# Substitutions in a minibinder against a Mytilus ubiquitin-like protease domain protein

The target was a ubiquitin-like protease family profile domain-containing protein from Mytilus, possibly represented here by a single domain.

Target sequence: MKNKIMKVCAADEIQQKLQTPPFGFITNTDPHQLPGRHWVACYVDENNILEIFDSYGNSPDALSPYITRYMNLFERTLFNHKRLQSSKTKVCGQYCLFYLMCRCRNYSQKEVIDIFNDDFERNDQFVYDFIEQRFHCCIHNTSVFNQICKCINKL

Starting minibinder (86 residues): MRFIELLFLVRFVIGEMKELLGILEGDEEMEKVKKFLKKFKKAEKKIKKNSKNPEEVEKLFKELKEDFKEVNKLYDKIIEEYKKKN

Predicted starting complex, target first:
């Protein structure tokens, strides 16, 4: 993935300043002192538009105050309203990696979201298989996000 | 597997193979990739034209799945070549 920075951080570790796009990162909805509940992806495109991707389809206001503060740095923000992930799985990290890999290949947010429908368990299986089979990454909990960064950087 | 998932997977894998083959300078494999891309685009166009004929769409989808199996074998080979060099 050429010329794009990928990071994994807690909610309170989001760099609250403008950086040269394009770039992306994965952030937790919990600050660094907490065990970590949910991962979301952020991508800033070459037009300085912030994209927020949440596999549950939550509005950014429901994610963390650090994400809403970060949004205030941008004139435009895009986020998905469509729920993709089942409540029974812990694959939000895989969804985030999938989103950023697609964005690095110039698939739009709409093109990524349109792959999925309301069969949440099928959506989960597709994303899990794609990430675990194609990149040989084992992503099951928060401790694997360093591995996600390594896999993204090697591509 | 849904048709939209297969379309995405084919486009993604072809894109990955083109990038890797450019680095490896694998001209013979690149010609195979270009042939798969032509077959894929033809199949996609036929499916769109026949969207109201479920028997024809199912036939074309099965053919595309078989082609994708060969695409994946080639992709795995290219990945192994890249790992040995790098």

The site was a largely helical surface on which a hydrophobic patch (target F98, C102, Y107, I115, F126 and F130) lay among three arginines, R105, R122 and R134. The binder engaged it mainly through helix 1, aided by helix 3 and the N-terminal loop.

All structures and binding effects described here were inferred by computation, not observed. Each trial modified the template, meaning the best design up to that point.

## Trial 1: R2K+L21K

When R2K+L21K was modeled, it appeared to impair binding. Binder R2, in the loop, had hydrogen-bonded to target N117 and N123, whereas L21 in helix 1 had no consistent partner. The variant could not be placed reliably, and the effects of the two substitutions were not separable.

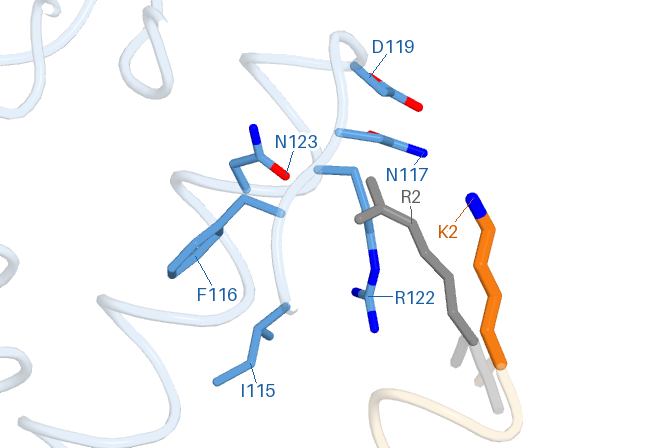
R2K near target N117, R122 and N123, with the variant overlaid on the template pose, the old side chain in gray, the new in orange and target residues in blue. Each close-up shows one of several predicted models, with close polar atoms joined by dashes; the text follows the consensus of the predictions, so the two can differ.

## Trial 2: R2F+F8Y

In the R2F+F8Y variant, binding was predicted to be weaker than in the template. Binder F8, in helix 1, had nestled into the hydrophobic patch. Burying a hydroxyl there or removing the hydrogen bonds of binder R2 may have been costly, but no dependable pose emerged to show which.

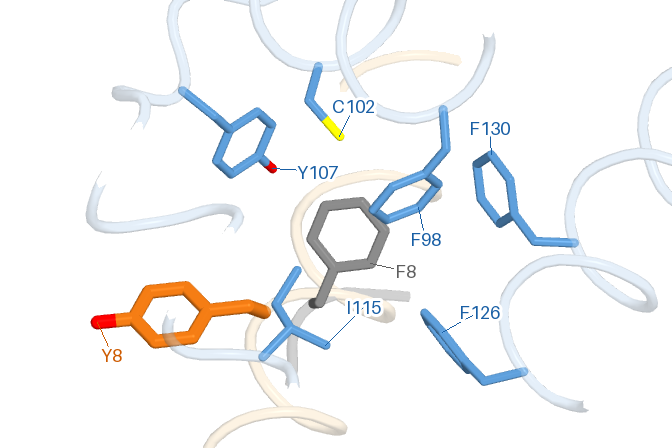
F8Y, overlaid on the template pose, among target F98, C102, Y107, I115, F126 and F130.

## Trial 3: E5D+F8V

Predicted affinity for E5D+F8V declined from that of the template. Binder E5, in helix 1, had formed a salt bridge with target R122 and rested against F126. Both replacements were shorter and may have failed to reach their partners, although the variant's placement was uncertain.

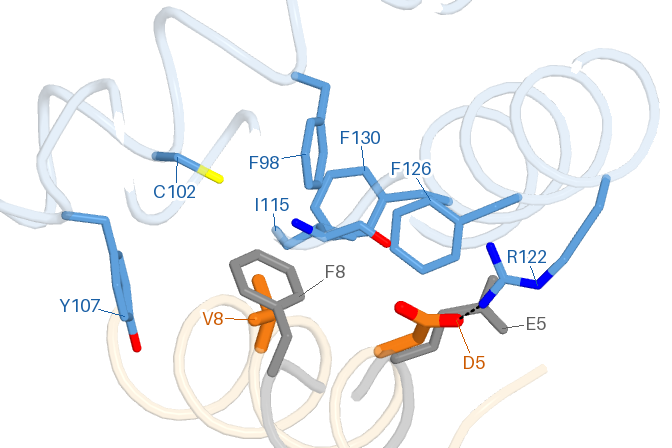
E5D+F8V with target F98, Y107, R122, F126 and F130.

## Trial 4: K18E

Modeling of K18E indicated greatly enhanced binding, and this variant became the template. Neither side chain at this helix 1 position made steady contact with the target. Elsewhere, binder F12 exchanged packing on target F135 for R134, binder E16 moved its salt bridge from target R105 to R134, and binder Y75 gained a hydrogen bond to target R105. The charge reversal may have suited the arginine-rich site from a distance, but no direct contact explained the gain.

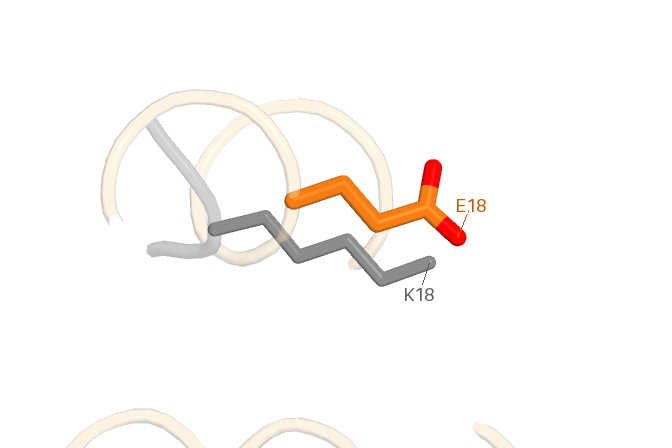
K18E, with no target residue near enough to be drawn.

## Trial 5: E5R

With E5R, the computed association was far weaker than in the template. The salt bridge to target R122 disappeared and the binder shifted, its new arginine hydrogen-bonding to target N123 and the I115 backbone. These bonds apparently did not compensate for turning an attractive charge pair into a repulsive one.

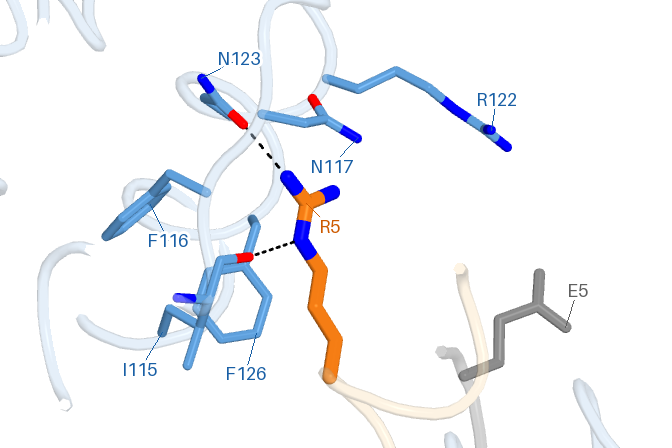
E5R near target I115, R122, N123 and F126, with the old binder overlaid on the new pose.

## Trial 6: L7V+F8L

The affinity estimate for L7V+F8L fell below the template's. Binder position 7 had no lasting target contact before or after. Binder L8 still reached target F98, Y107, I115 and F126 but not C102 or F130, suggesting that leucine filled the patch less completely than phenylalanine.

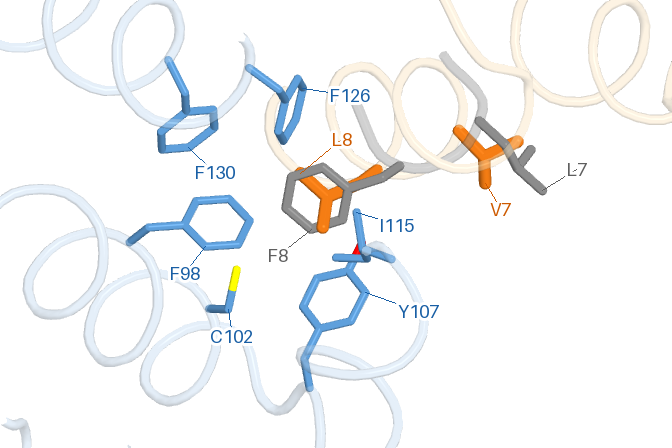
L7V+F8L beside target F98, C102, Y107, I115, F126 and F130.

## Trial 7: R2K+N72D

The model of R2K+N72D pointed to severely impaired binding. In this template, binder R2 had hydrogen-bonded to the target I115 backbone, while N72 in helix 3 lay against target Q133 and hydrogen-bonded to R134. Without a reliable pose for the variant, the cause remained unresolved.

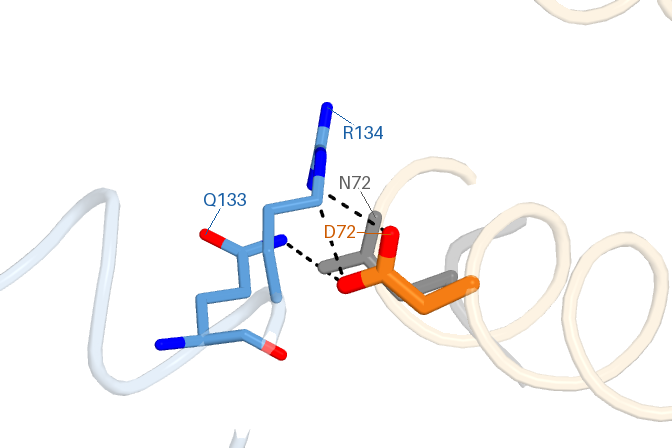
N72D beside target Q133 and R134.

## Trial 8: R2L

In the R2L variant, binding was predicted to be much weaker than in the template. No trustworthy pose was obtained. A leucine side chain cannot reproduce arginine's hydrogen bond to the target I115 backbone, so the result suggested that binder R2 helped anchor the loop.

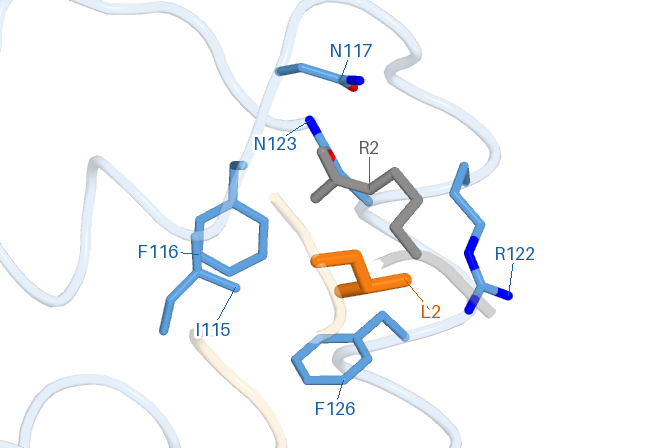
R2L, overlaid on the template pose, near target I115, N117, R122 and N123.

## Trial 9: V13T+N72H

Predicted affinity for V13T+N72H improved on the template, and both substitutions were carried forward with K18E. Binder T13 in helix 1, like the valine, only grazed target R134. Binder H72 kept the asparagine's contacts with target Q133 and R134, and binder G15 regained a backbone hydrogen bond to target R105 seen in the starting design. Neither substitution could be credited alone.

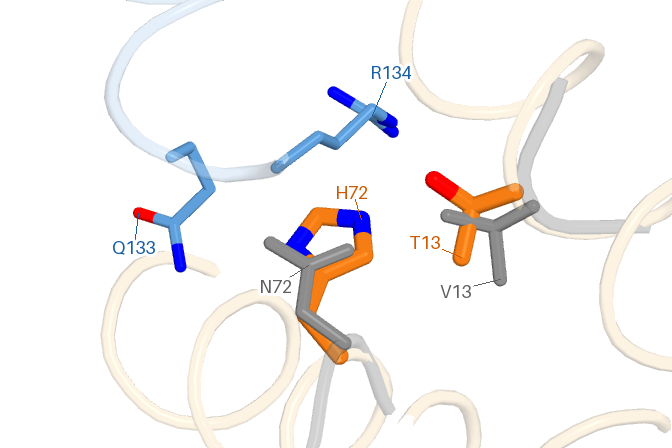
V13T+N72H beside target Q133 and R134.

## Trial 10: F12Y

When F12Y was modeled, binding appeared essentially unaffected, and the template was retained. Binder F12, in helix 1, had contacted target M101, C102, R105, Y107, F130 and R134. Tyrosine kept only R105, F130 and R134 but added a hydrogen bond to R105, which may have offset the lost packing.

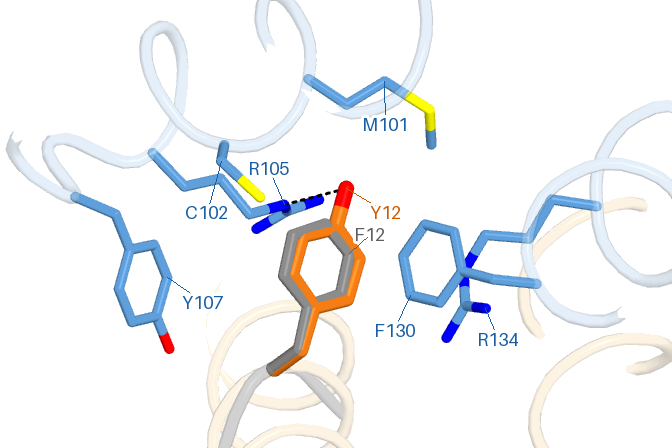
F12Y among target M101, C102, R105, Y107, F130 and R134.

## Trial 11: F12L+I79M

The F12L+I79M variant was expected to bind far more weakly than the template. Binder L12 made a backbone hydrogen bond to target Y107 but no longer reached C102 or R134, and binder F8 lost target F130. A new contact between M79 in helix 3 and target M1 apparently did not make up the difference.

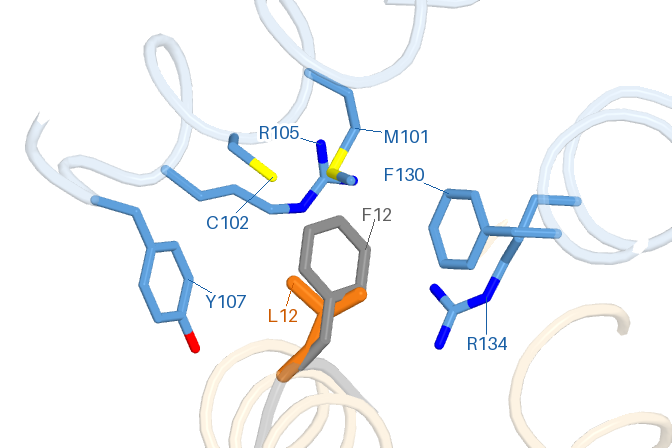
F12L with target M101, C102, R105, Y107, F130 and R134.

## Trial 12: E5R+F12I

Computed affinity for E5R+F12I declined relative to the template. Binder position 5 again lost its salt bridge to target R122, and binder I12 touched only target R105 and F130. Either the charge reversal or the smaller side chain could have been responsible.

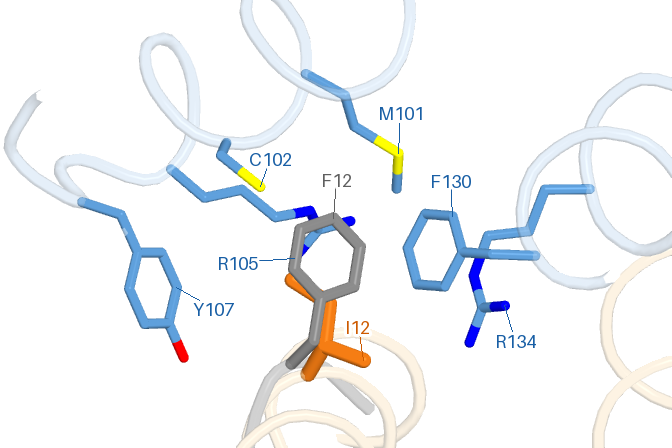
F12I near target R105, Y107, F130 and R134.

## Trial 13: L9I

Modeling of L9I left binding about the same, and the substitution was not adopted. In helix 1, isoleucine lay against target F126 and F130 as leucine had. This position seemed to accept either shape, although binder R2 lost its hydrogen bond to target N117 and binder F8 its contact with target F126.

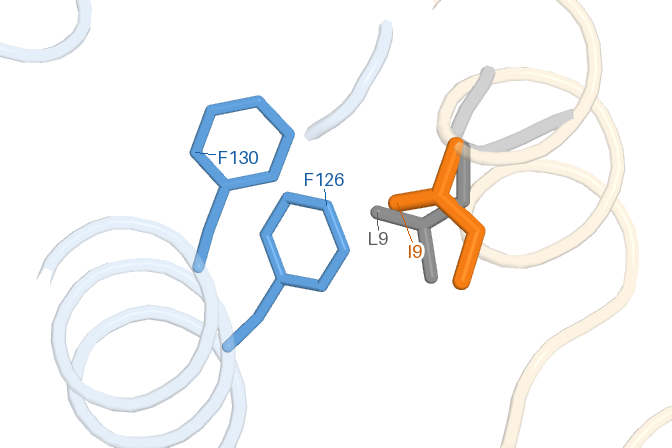
L9I beside target F126 and F130.

## Trial 14: E19L+K83I

In the E19L+K83I variant, predicted binding was far weaker than in the template. In helix 1, L19 replaced a salt bridge to target R105 with simple packing, and binder Y75 lost its hydrogen bond to the same arginine. In helix 3, K83 had only brushed target K154, and I83 had no steady partner. The losses around R105 were a plausible cause, though E19L was not tested alone.

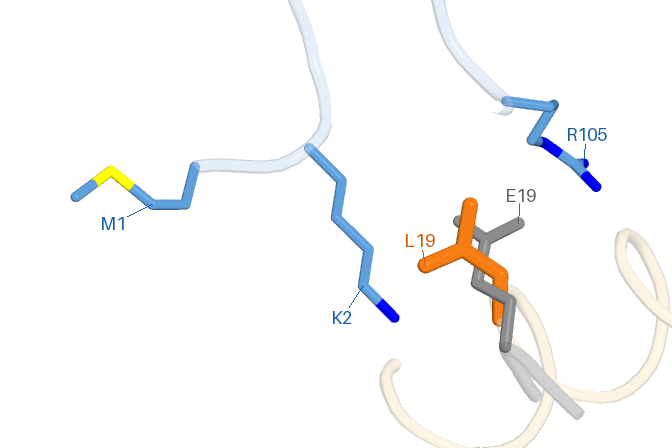
E19L near target M1, K2 and R105.

## Trial 15: F12L

The affinity estimate for F12L alone dropped sharply from the template's. Binder L12 again missed target C102 and R134, while binder F8 lost target F126 and F130. This substitution was thus sufficient for a loss like that in trial 11, suggesting that the aromatic ring also helped seat the neighboring helical turn.

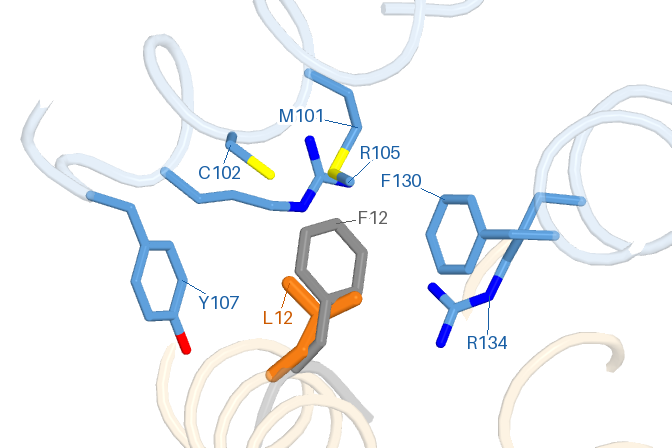
F12L among target M101, C102, R105, Y107, F130 and R134.

## Trial 16: E5L

The model of E5L indicated impaired binding. Leucine settled against target F126, D129 and F130 in a shifted pose, and binder R2 lost its hydrogen bond to target N117. A new salt bridge between binder D76 and target R134 apparently could not replace the one lost at target R122.

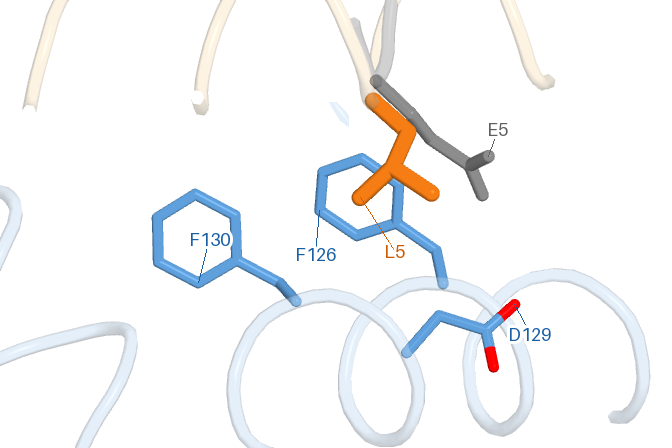
E5L near target F126, D129 and F130, with the old binder overlaid on the new pose.

## Trial 17: F12S+G15L

With F12S+G15L, the computed association was much weaker than in the template. Binder S12 retained only target F130 of the ring's former partners. Further along helix 1, L15 leaned on target R105 in place of glycine's backbone hydrogen bond. Loss of the ring probably contributed, but the role of G15L was not isolated.

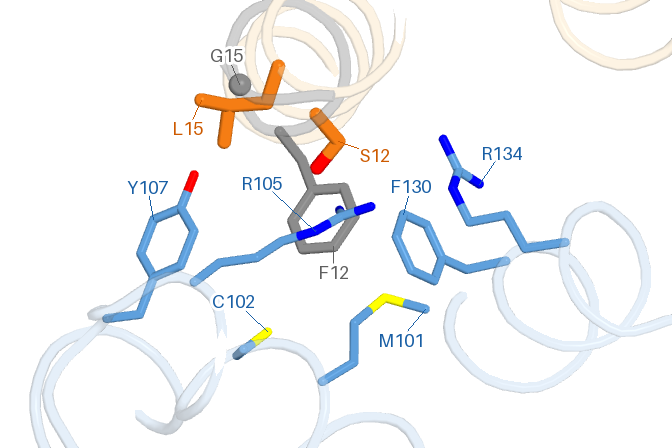
F12S+G15L with target R105, Y107, F130 and R134.

## Trial 18: E5F

Predicted affinity for E5F fell short of the template's. Like leucine, phenylalanine contacted target F126, D129 and F130 and gave up the salt bridge to R122. Added hydrophobic surface again seemed a poor exchange for the charge pair.

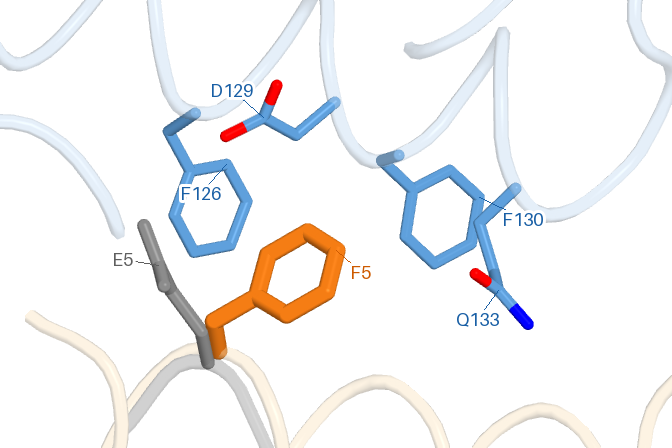
E5F near target F126, D129, F130 and Q133, with the old binder overlaid on the new pose.

## Final design and interface preferences

The best design was K18E+V13T+N72H, from trial 9. It was predicted to bind far better than the starting design, with a confidently modeled interface.

Final sequence: MRFIELLFLVRFTIGEMEELLGILEGDEEMEKVKKFLKKFKKAEKKIKKNSKNPEEVEKLFKELKEDFKEVHKLYDKIIEEYKKKN

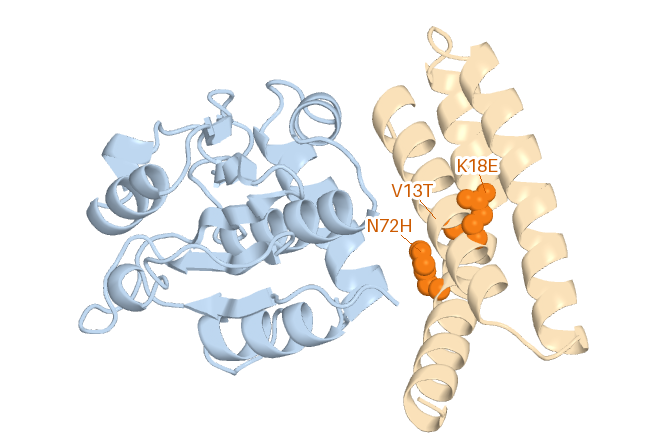
The final complex, with the target in pale blue, the binder in pale orange and the side chains changed by K18E+V13T+N72H as orange spheres.

The predictions favored an aromatic core on helix 1, with binder F8 filling the hydrophobic patch and F12 extending between target C102, R105, F130 and R134. Tyrosine was tolerated at binder position 12, as was isoleucine at position 9.

Around this core, they favored glutamates facing the target's arginines: E5 with R122, E16 with R134 and E19 with R105, of which only E5 was probed alone. Binder R2, H72 and Y75 supplied hydrogen bonds. The largest predicted gain came from replacing lysine with glutamate at binder position 18, outside the direct interface.

The predictions argued against smaller, nonaromatic residues at binder position 12, basic or hydrophobic residues at position 5, and replacement of R2. Changes to binder F8, G15 or E19 also accompanied weaker predicted binding, although each was tried only alongside another substitution.